User: Which surface does this binder cover? The target is a DNA mimic protein DMP19 C-terminal domain-containing protein from Pirellulaceae.

Target: MVFRRILEILNRPDPNDPRRLAGMGMGQTFSELVADVNDFNVANGFFGLIDGPHHGEFNASFYRSIEQPIMLTWHANGIIGNGGFAYLFEAEWPGDPDYELTIDAHRAIGCDSQVEAFNLALNAVAGSGDRDRRREAFLELPDEQQNQINSLYWGEDGTPEKQIAVYVRRNVKKLVHLRGRIS

Starting binder: MRRPSPYSIPNVVDRMLDYLDWAIAKAKNPEDISRDELIRMLKTLPVMFEMYEESERYAKNMKPSYREYWEENKDTLREKMRELLELLLKLLA

Backbone model:
């Protein structure tokens, strides 16, 4: 998926590039990241810690079960924000081709409207057997229906960050294996 | 304050614009550009064009705040990508 590729390129260290900073969780201790009052910094920082050995590559099977609510929600939020469920259905979703783990991840952190949106989107394309067919079927829905389903997922700005930050703080003891990855 | 998702349109477009400003400035002073910098620019620019085309394909399906940002900045982004491409082609000639 191109958005992952371009950020991977632009985020890699380049001593001659003045924009190599502003990384995920850079400059904070683990305790400072967990306690950050900015929900985006918590969500983005833990995403970066979990992603670290994967270098932007997505596969749901990469993540421990305690990590999945963070990673699957944050990946889905970005992709659905960029192009709705049609774009989600275009994206390769290895390790979770039917979105069962991704839906469970949203449910686990209390993103209930997002779970409802997933169910509405998948029910609307239920006659489709694969990713390309789901995309085509969703795009054939009336524009109003597409927008209604997508808008239910999008919800209020900051909602996924808030829910991820709550989840991280609630589960910090189960996430301490990530402490060694802070640079 | 960072944007809500690192893969979001506003975040990616901001990062690309910053990169393009730096890269254009470097490419206008070709005696100062290292071979590694040139190779990185040549590898990065096609991915930027791919991102641009994919974003246009999905523009009507973007979250409203993302679409607003995209429509506001996409022409500037395209112009800078084209300018860098022209500068790099001159360096390779």
């Amino acid at each position: 998926m191109v958005f992952r590729r371009i950020l991977e390129i632009l985020n890699r260290p380049d001593p001659n590039d003045p924009r190599r900073l502003a990384g995920m969780g850079m400059g904070q201790t683990f305790s400072e990241l967990v306690a950050d009052v900015n929900d985006f910094n918590v969500a983005n920082g833990f995403f970066g810690l979990i992603d670290g050995p994967h270098h932007g590559e997505f596969n749901a099977s990469f993540y421990r079960s305690i990590e999945q609510p963070i990673m699957l929600t944050w990946h889905a939020n970005g992709i659905i924000g960029n192009g709705g469920f049609a774009y989600l259905f275009e994206a390769e979703w290895p390790g979770d081709p039917d979105y069962e783990l991704t839906i469970d991840a949203h449910r686990a952190i209390g993103c209930d409207s997002q779970v409802e949106a997933f169910n509405l989107a998948l029910n609307a394309v239920a006659g489709s057997g694969d990713r390309d067919r789901r995309r085509e079927a969703f795009l054939e829905l009336p524009d109003e229906q597409q927008n209604q389903i997508n808008s239910l997922y999008w919800g209020e700005d900051g909602t996924p960050e808030k829910q991820i930050a709550v989840y991280v703080r609630r589960n910090v003891k189960k996430l301490v294996h990530l402490r060694g990855r802070i640079s | 304050m960072r944007r809500p998702s690192p893969y979001s349109i506003p975040n990616v477009v901001d990062r690309m614009l910053d990169y393009l400003d730096w890269a254009i400035a470097k490419a206008k002073n070709p005696e100062d550009i290292s071979r590694d910098e040139l190779i990185r620019m040549l590898k990065t620019l096609p991915v930027m064009f791919e991102m641009y085309e994919e974003s246009e394909r999905y523009a009507k399906n973007m979250k409203p705040s993302y679409r607003e940002y995209w429509e506001e900045n996409k022409d500037t982004l395209r112009e800078k990508m084209r300018e860098l491409l022209e500068l790099l082609l001159k360096l390779l000639a």

Expert: It covers the hydrophobic face of the target's first helix, including F3, I6, L7 and L10, and a neighboring patch from G81 to E90, flanked by W154 and D157. All structures and binding outcomes here are computed, and none has been measured. Each design edits the binder and is compared with the baseline, the best design so far.

User: Binder R2, in the opening loop, has no steady contact, while D18 in helix 1 rests against target R19. What is your verdict on R2T/D18K: help, hindrance or neither?

Expert: Neither, by prediction, so the baseline stays. T2 grazes target E161, and K18 has no steady partner. The contact with target R19 seems dispensable here.

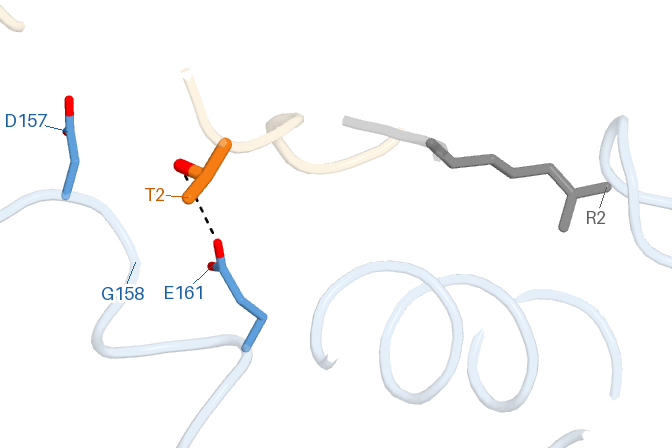
R2T near target D157, G158 and E161, with the old side chain gray, the new one orange and target residues blue. Only one of the repeated predictions is pictured each time, with dashes for its possible hydrogen bonds; the description keeps to bonds found in a majority of the models.

User: Binder E37 in helix 2 brushes target N16, and loop residue M62 lies against target N82. What does E37T/M62Y do to binding?

Expert: It greatly weakens predicted binding and is dropped. T37 has no steady contact. Y62 still meets target N82, but the binder shifts, losing contacts with target W74, H75 and R19. A rigid ring may fit poorly where flexible methionine sits, though either edit could be responsible.

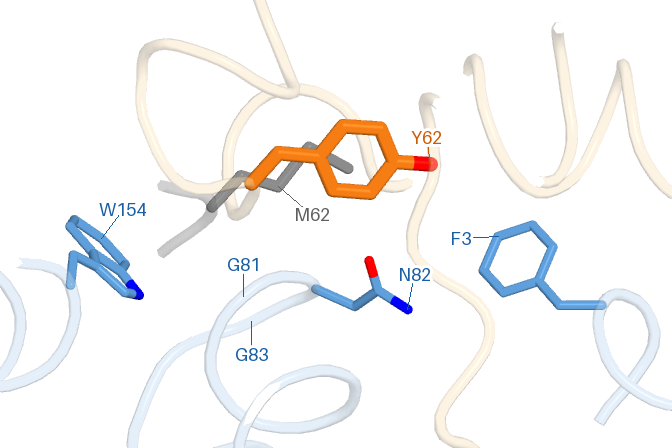
M62Y with target F3, G81, N82, G83 and W154.

User: Binder P6, in the opening loop, touches target F47 and W74, while K43 in helix 2 has no steady partner. Is P6S/K43R going to bind worse?

Expert: No, it is predicted to bind better, and becomes the baseline. S6 keeps only target W74, R43 has no steady partner either, and binder M48 gains target L10. Serine may let the loop relax, but the edits' contributions cannot be separated.

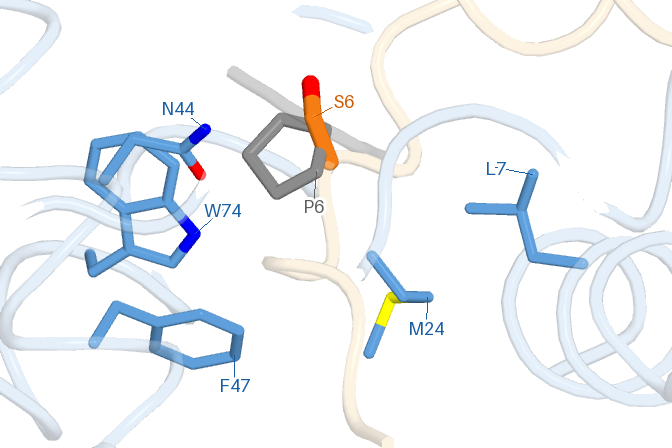
P6S with target L7, M24, N44, F47 and W74.

User: Binder S5 now sits against target F47, and D36 in helix 2 has no steady contact. Statement: S5P/D36E would impair recognition. True?

Expert: Not true; modelled recognition stays steady, and neither edit is kept. P5 only skims target W74, and E36 finds no partner. This loop position apparently tolerates proline's stiffness.

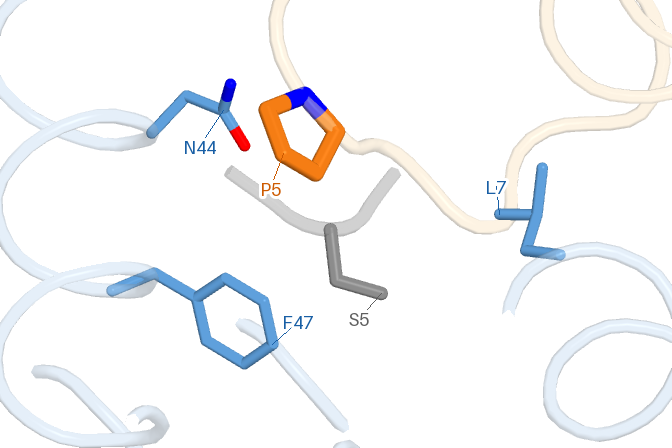
S5P with target L7, N44 and F47.

User: Binder R15 in helix 1 touches target L7 and L10 and hydrogen-bonds to N11. Binder E54 in helix 2 touches target V2 and hydrogen-bonds to Y87, close to the like-charged E90. Does R15A/E54R help or hinder?

Expert: Neither, really, in the predictions, so the baseline holds. R54 keeps target V2 and Y87 and forms a salt bridge with E90, while A15 scarcely reaches the leucines. A gain and a loss may cancel, or both may matter little.

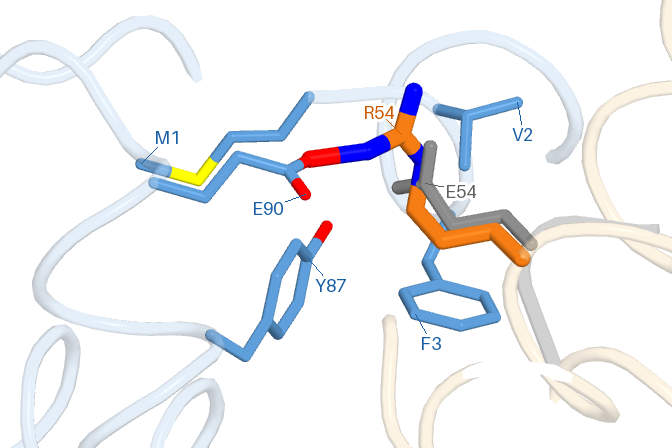
E54R with target M1, V2, F3, Y87 and E90.

User: In helix 2, binder M51 touches target V2 and F3. Binder Y58 lies across target G83, A86, Y87 and E90, hydrogen-bonding to E90 and R135. What does M51W/Y58V do?

Expert: It strengthens predicted binding and becomes the baseline. W51 meets target F3 and I6, while V58 keeps only Y87. The binder shifts, bringing its P4 onto target Y87, E90 and A91. Tryptophan's broad ring suits a hydrophobic face, and the smaller valine may leave room for the loop. Neither edit earns the credit alone.

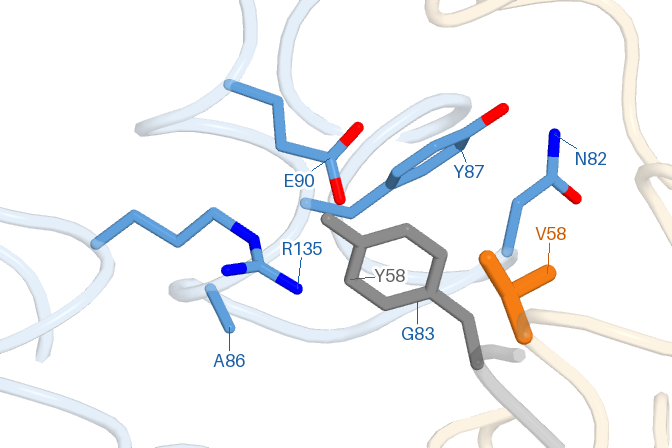
Y58V with target N82, G83, A86, Y87, E90 and R135.

User: Binder D36 still has no steady partner, and S65 in helix 3 hydrogen-bonds to target D157. Will D36E/S65R bind worse?

Expert: No, better, according to the predictions, and it becomes the baseline. R65 forms a salt bridge with target D157, while E36 stays out of contact. Binder P4 also gains target I79, and binder Y7 gains I6. The charge pair is a plausible cause, though S65R is not tested alone.

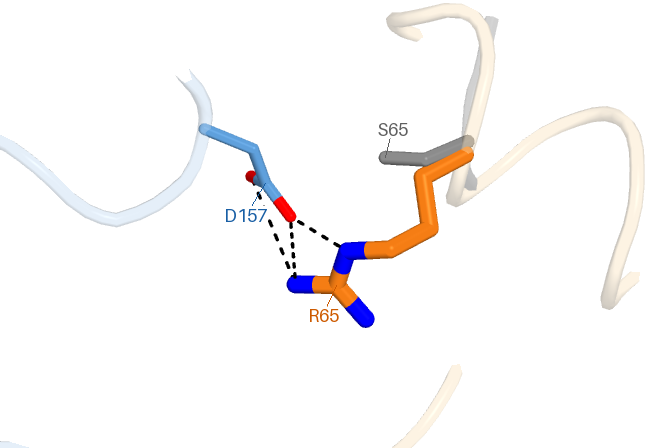
S65R with target D157.

User: Binder S6 now hydrogen-bonds to target H75, and V58 rests on target Y87. Statement: S6T/V58K would impair recognition. True?

Expert: True, modelled recognition suffers badly, so both edits are discarded. T6 only grazes target L7 and N44. K58 touches target G83 and Y87, but the binder moves and its P4 leaves target I79 and Y87. The long lysine may crowd that spot, or threonine's branch may disturb the loop.

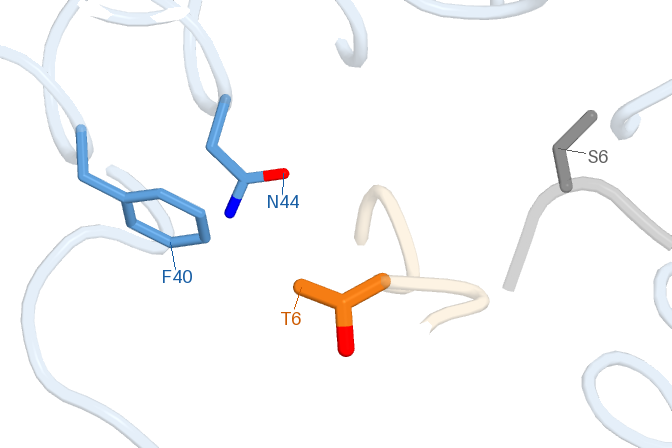
S6T with target F40 and N44.

User: Binder P4 nestles among target I79, Y87, E90 and A91, and M48 in helix 2 touches target L10. Your verdict on P4D/M48R?

Expert: A predicted hindrance, so the baseline stands. The binder repositions, leaving D4 just brushing target F40 and R48 against I6. Both edits put charge into largely nonpolar surroundings, and aspartate might also be repelled by target E90.

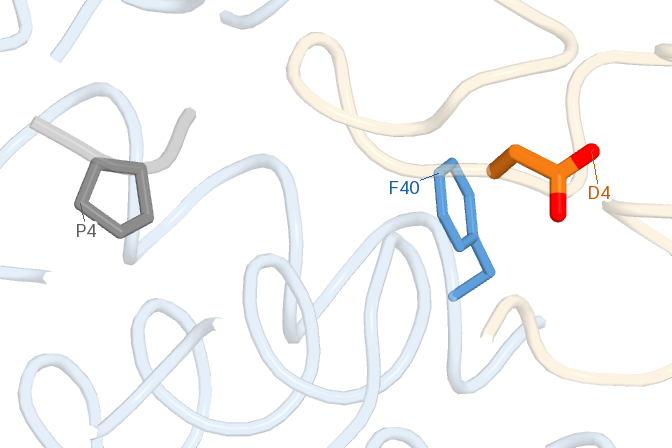
P4D with target F40.

User: Binder R57 in helix 2 forms a salt bridge with target E90, near the like-charged R135. Binder loop residue K60 has no steady contact. What does R57A/K60I do?

Expert: It sharply weakens computed binding and is not kept. Neither new residue holds a contact, and binder W22 and M48 lose target R12 and L10. The missing salt bridge is the natural suspect, although an exposed isoleucine could also cost something.

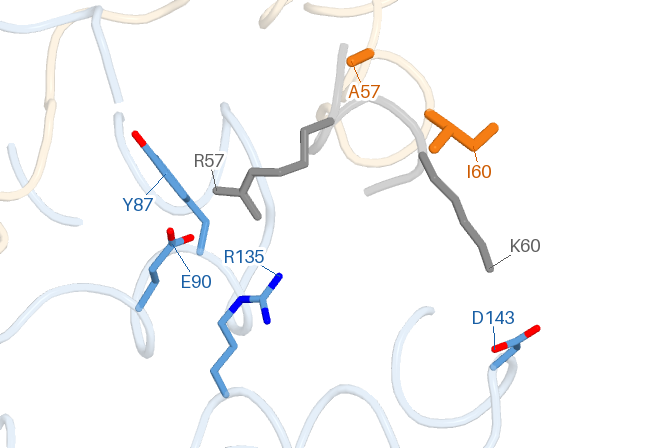
R57A/K60I with target Y87, E90, R135 and D143.

User: P4A/R57T changes the binder proline beside target Y87 and the arginine paired with target E90. Does it bind worse?

Expert: Yes, far worse by prediction, leaving the baseline unchanged. The binder shifts; A4 retains target I79, Y87 and A91, but T57 has no steady partner. Both designs lacking binder R57 fare very poorly, which suggests its bridge matters, though each carries another edit.

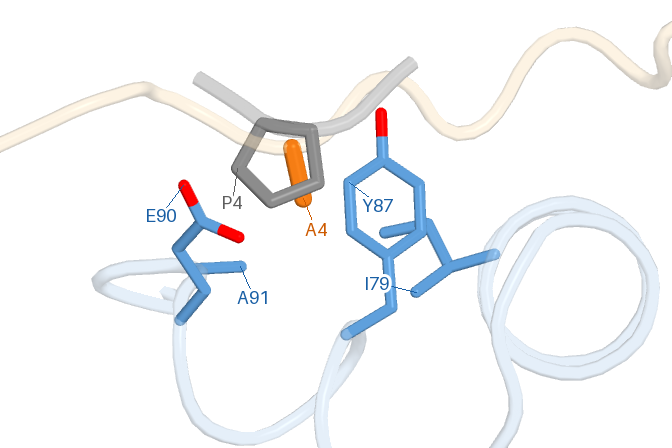
P4A with target I79, Y87, E90 and A91.

User: Binder loop residue R3 touches target M1, and R65 pairs with target D157. Statement: R3L/R65H would impair recognition. True?

Expert: Not true; predicted recognition is about level, and the baseline remains. H65 hardly reaches target D157. L3 lies against target Y87 and hydrogen-bonds to it through the backbone, while binder P4 leaves that patch. The rearranged loop may compensate, or the D157 bridge may be less important than it looks.

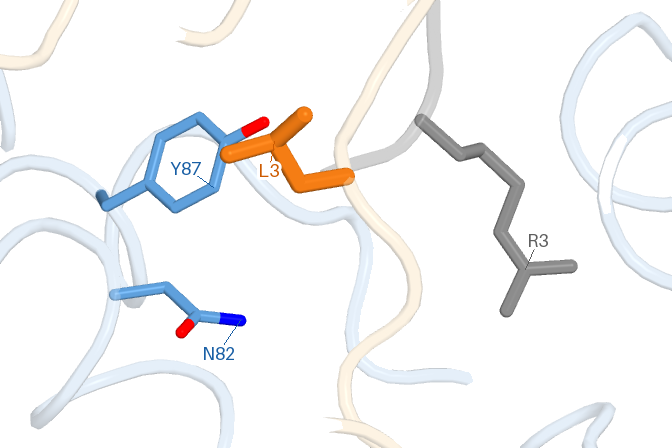
R3L with target N82 and Y87.

User: Binder loop residue S8 skims target N82, and W51 sits on target F3. Is S8D/W51Y a help, a hindrance or neither?

Expert: A hindrance in the predictions, so it is set aside. D8 still skims target N82 and Y51 touches F3 and I6, but the binder shifts and its P4 loses target I79 and Y87. Tyrosine may fill the space less well than tryptophan, or the added charge may unsettle the loop.

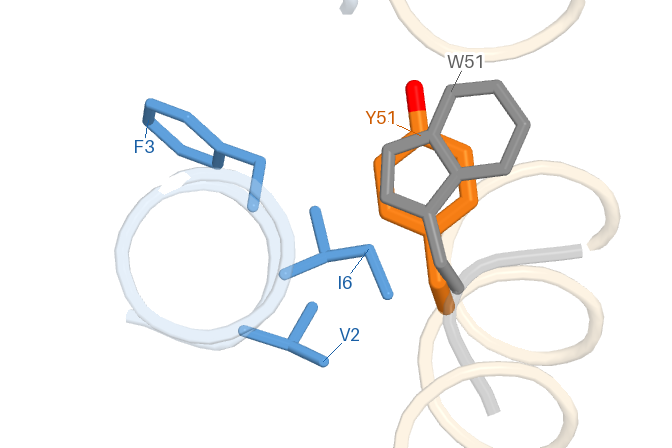
W51Y with target V2, F3 and I6.

User: Binder M48 touches target L10, and M62 now lightly brushes target G81, N82, G83 and W154. What does M48F/M62F do?

Expert: It weakens predicted binding severely and is dropped. F48 has no steady contact, F62 presses on target N82, and the binder shifts. Both rings tried at binder position 62 accompany large losses, hinting at limited room, though F48 may share the blame.

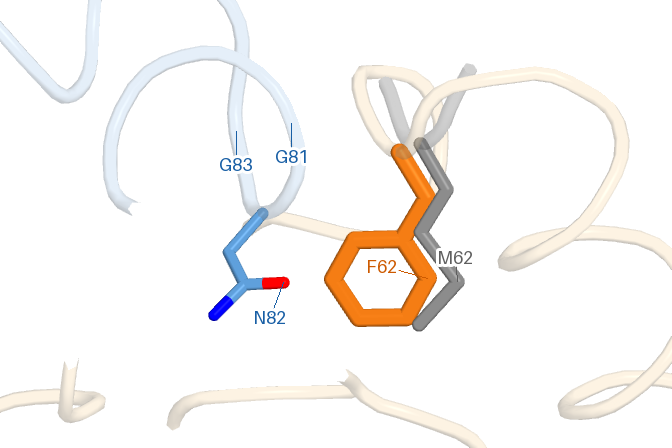
M62F with target G81, N82 and G83.

User: Binder R3 touches target M1, and S6 hydrogen-bonds to target H75. Is R3F/S6Q going to bind worse?

Expert: Yes, it is expected to bind worse, and the baseline stays. F3 on the binder finds no steady partner, and Q6 lies against target M24. The binder moves, its P4 trading the target's Y87 patch for F47. As with threonine, a larger residue at position 6 may misplace the loop.

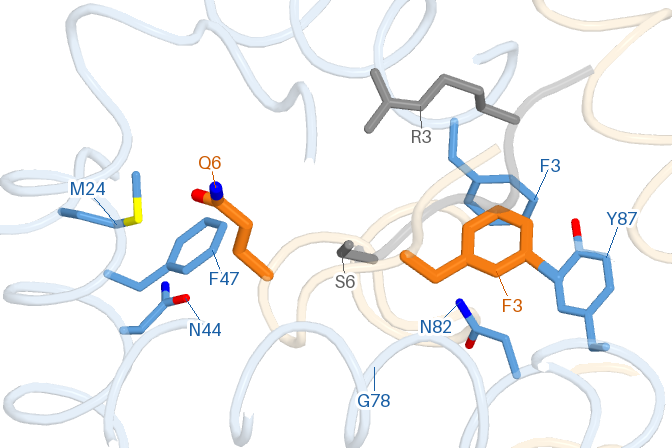
R3F/S6Q with target F3, M24, N44, F47, G78, N82 and Y87.

User: Binder R15 lies along target L7 and L10. Binder E54 touches target F3 and hydrogen-bonds to Y87, near E90. Statement: R15L/E54P would impair recognition. True?

Expert: True, and the predicted loss is large, so neither edit is kept. L15 only grazes the leucines, and P54 has no steady contact. Since R15A/E54R is tolerated, the original side chains seem replaceable. Proline, which lacks a backbone NH, probably distorts helix 2.

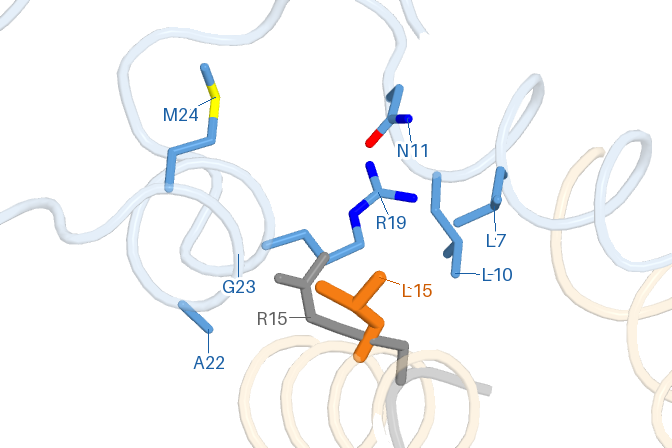
R15L with target L7, L10, N11, R19, A22, G23 and M24.

User: Which design is best overall?

Expert: The one carrying P6S/D36E/K43R/M51W/Y58V/S65R. It is predicted to bind far better than the start, with a confidently modelled interface.

Final binder: MRRPSSYSIPNVVDRMLDYLDWAIAKAKNPEDISREELIRMLRTLPVMFEWYEESERVAKNMKPRYREYWEENKDTLREKMRELLELLLKLLA

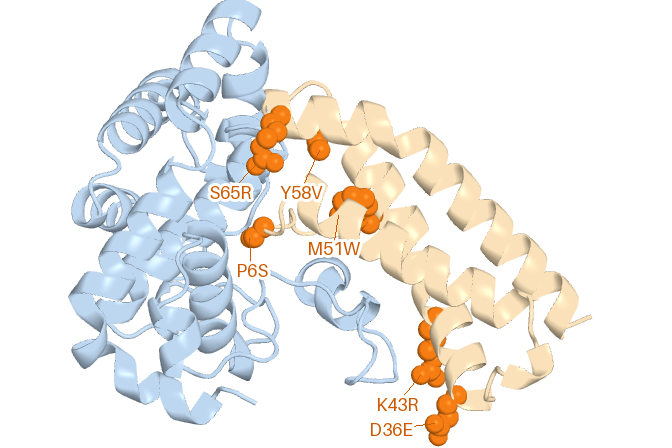
The final complex, with the target pale blue, the binder pale orange and side chains that differ from the start as orange spheres.

User: What does this target want from a binder?

Expert: The predictions favor nonpolar cover for its first helix, with binder W51 on target F3, and binder M16, Y19 and M48 around target L10. They favor compact binder residues, P4 and V58, beside target Y87, and a small polar S6 at target H75. Binder S5, Y7, I9, N61 and K63 supply backbone hydrogen bonds to the target's G81 to G84 stretch.

Among charge pairs, binder R57 with target E90 has the strongest support. Binder K63 and R65 complement target D157, although R65 appears replaceable.

The predictions discourage rings at binder position 62, charge at 4 or 48, lysine at 58, larger residues at 6, phenylalanine at 48, proline within helix 2 and losing R57. Because the edits come in pairs, each single-position preference remains an inference.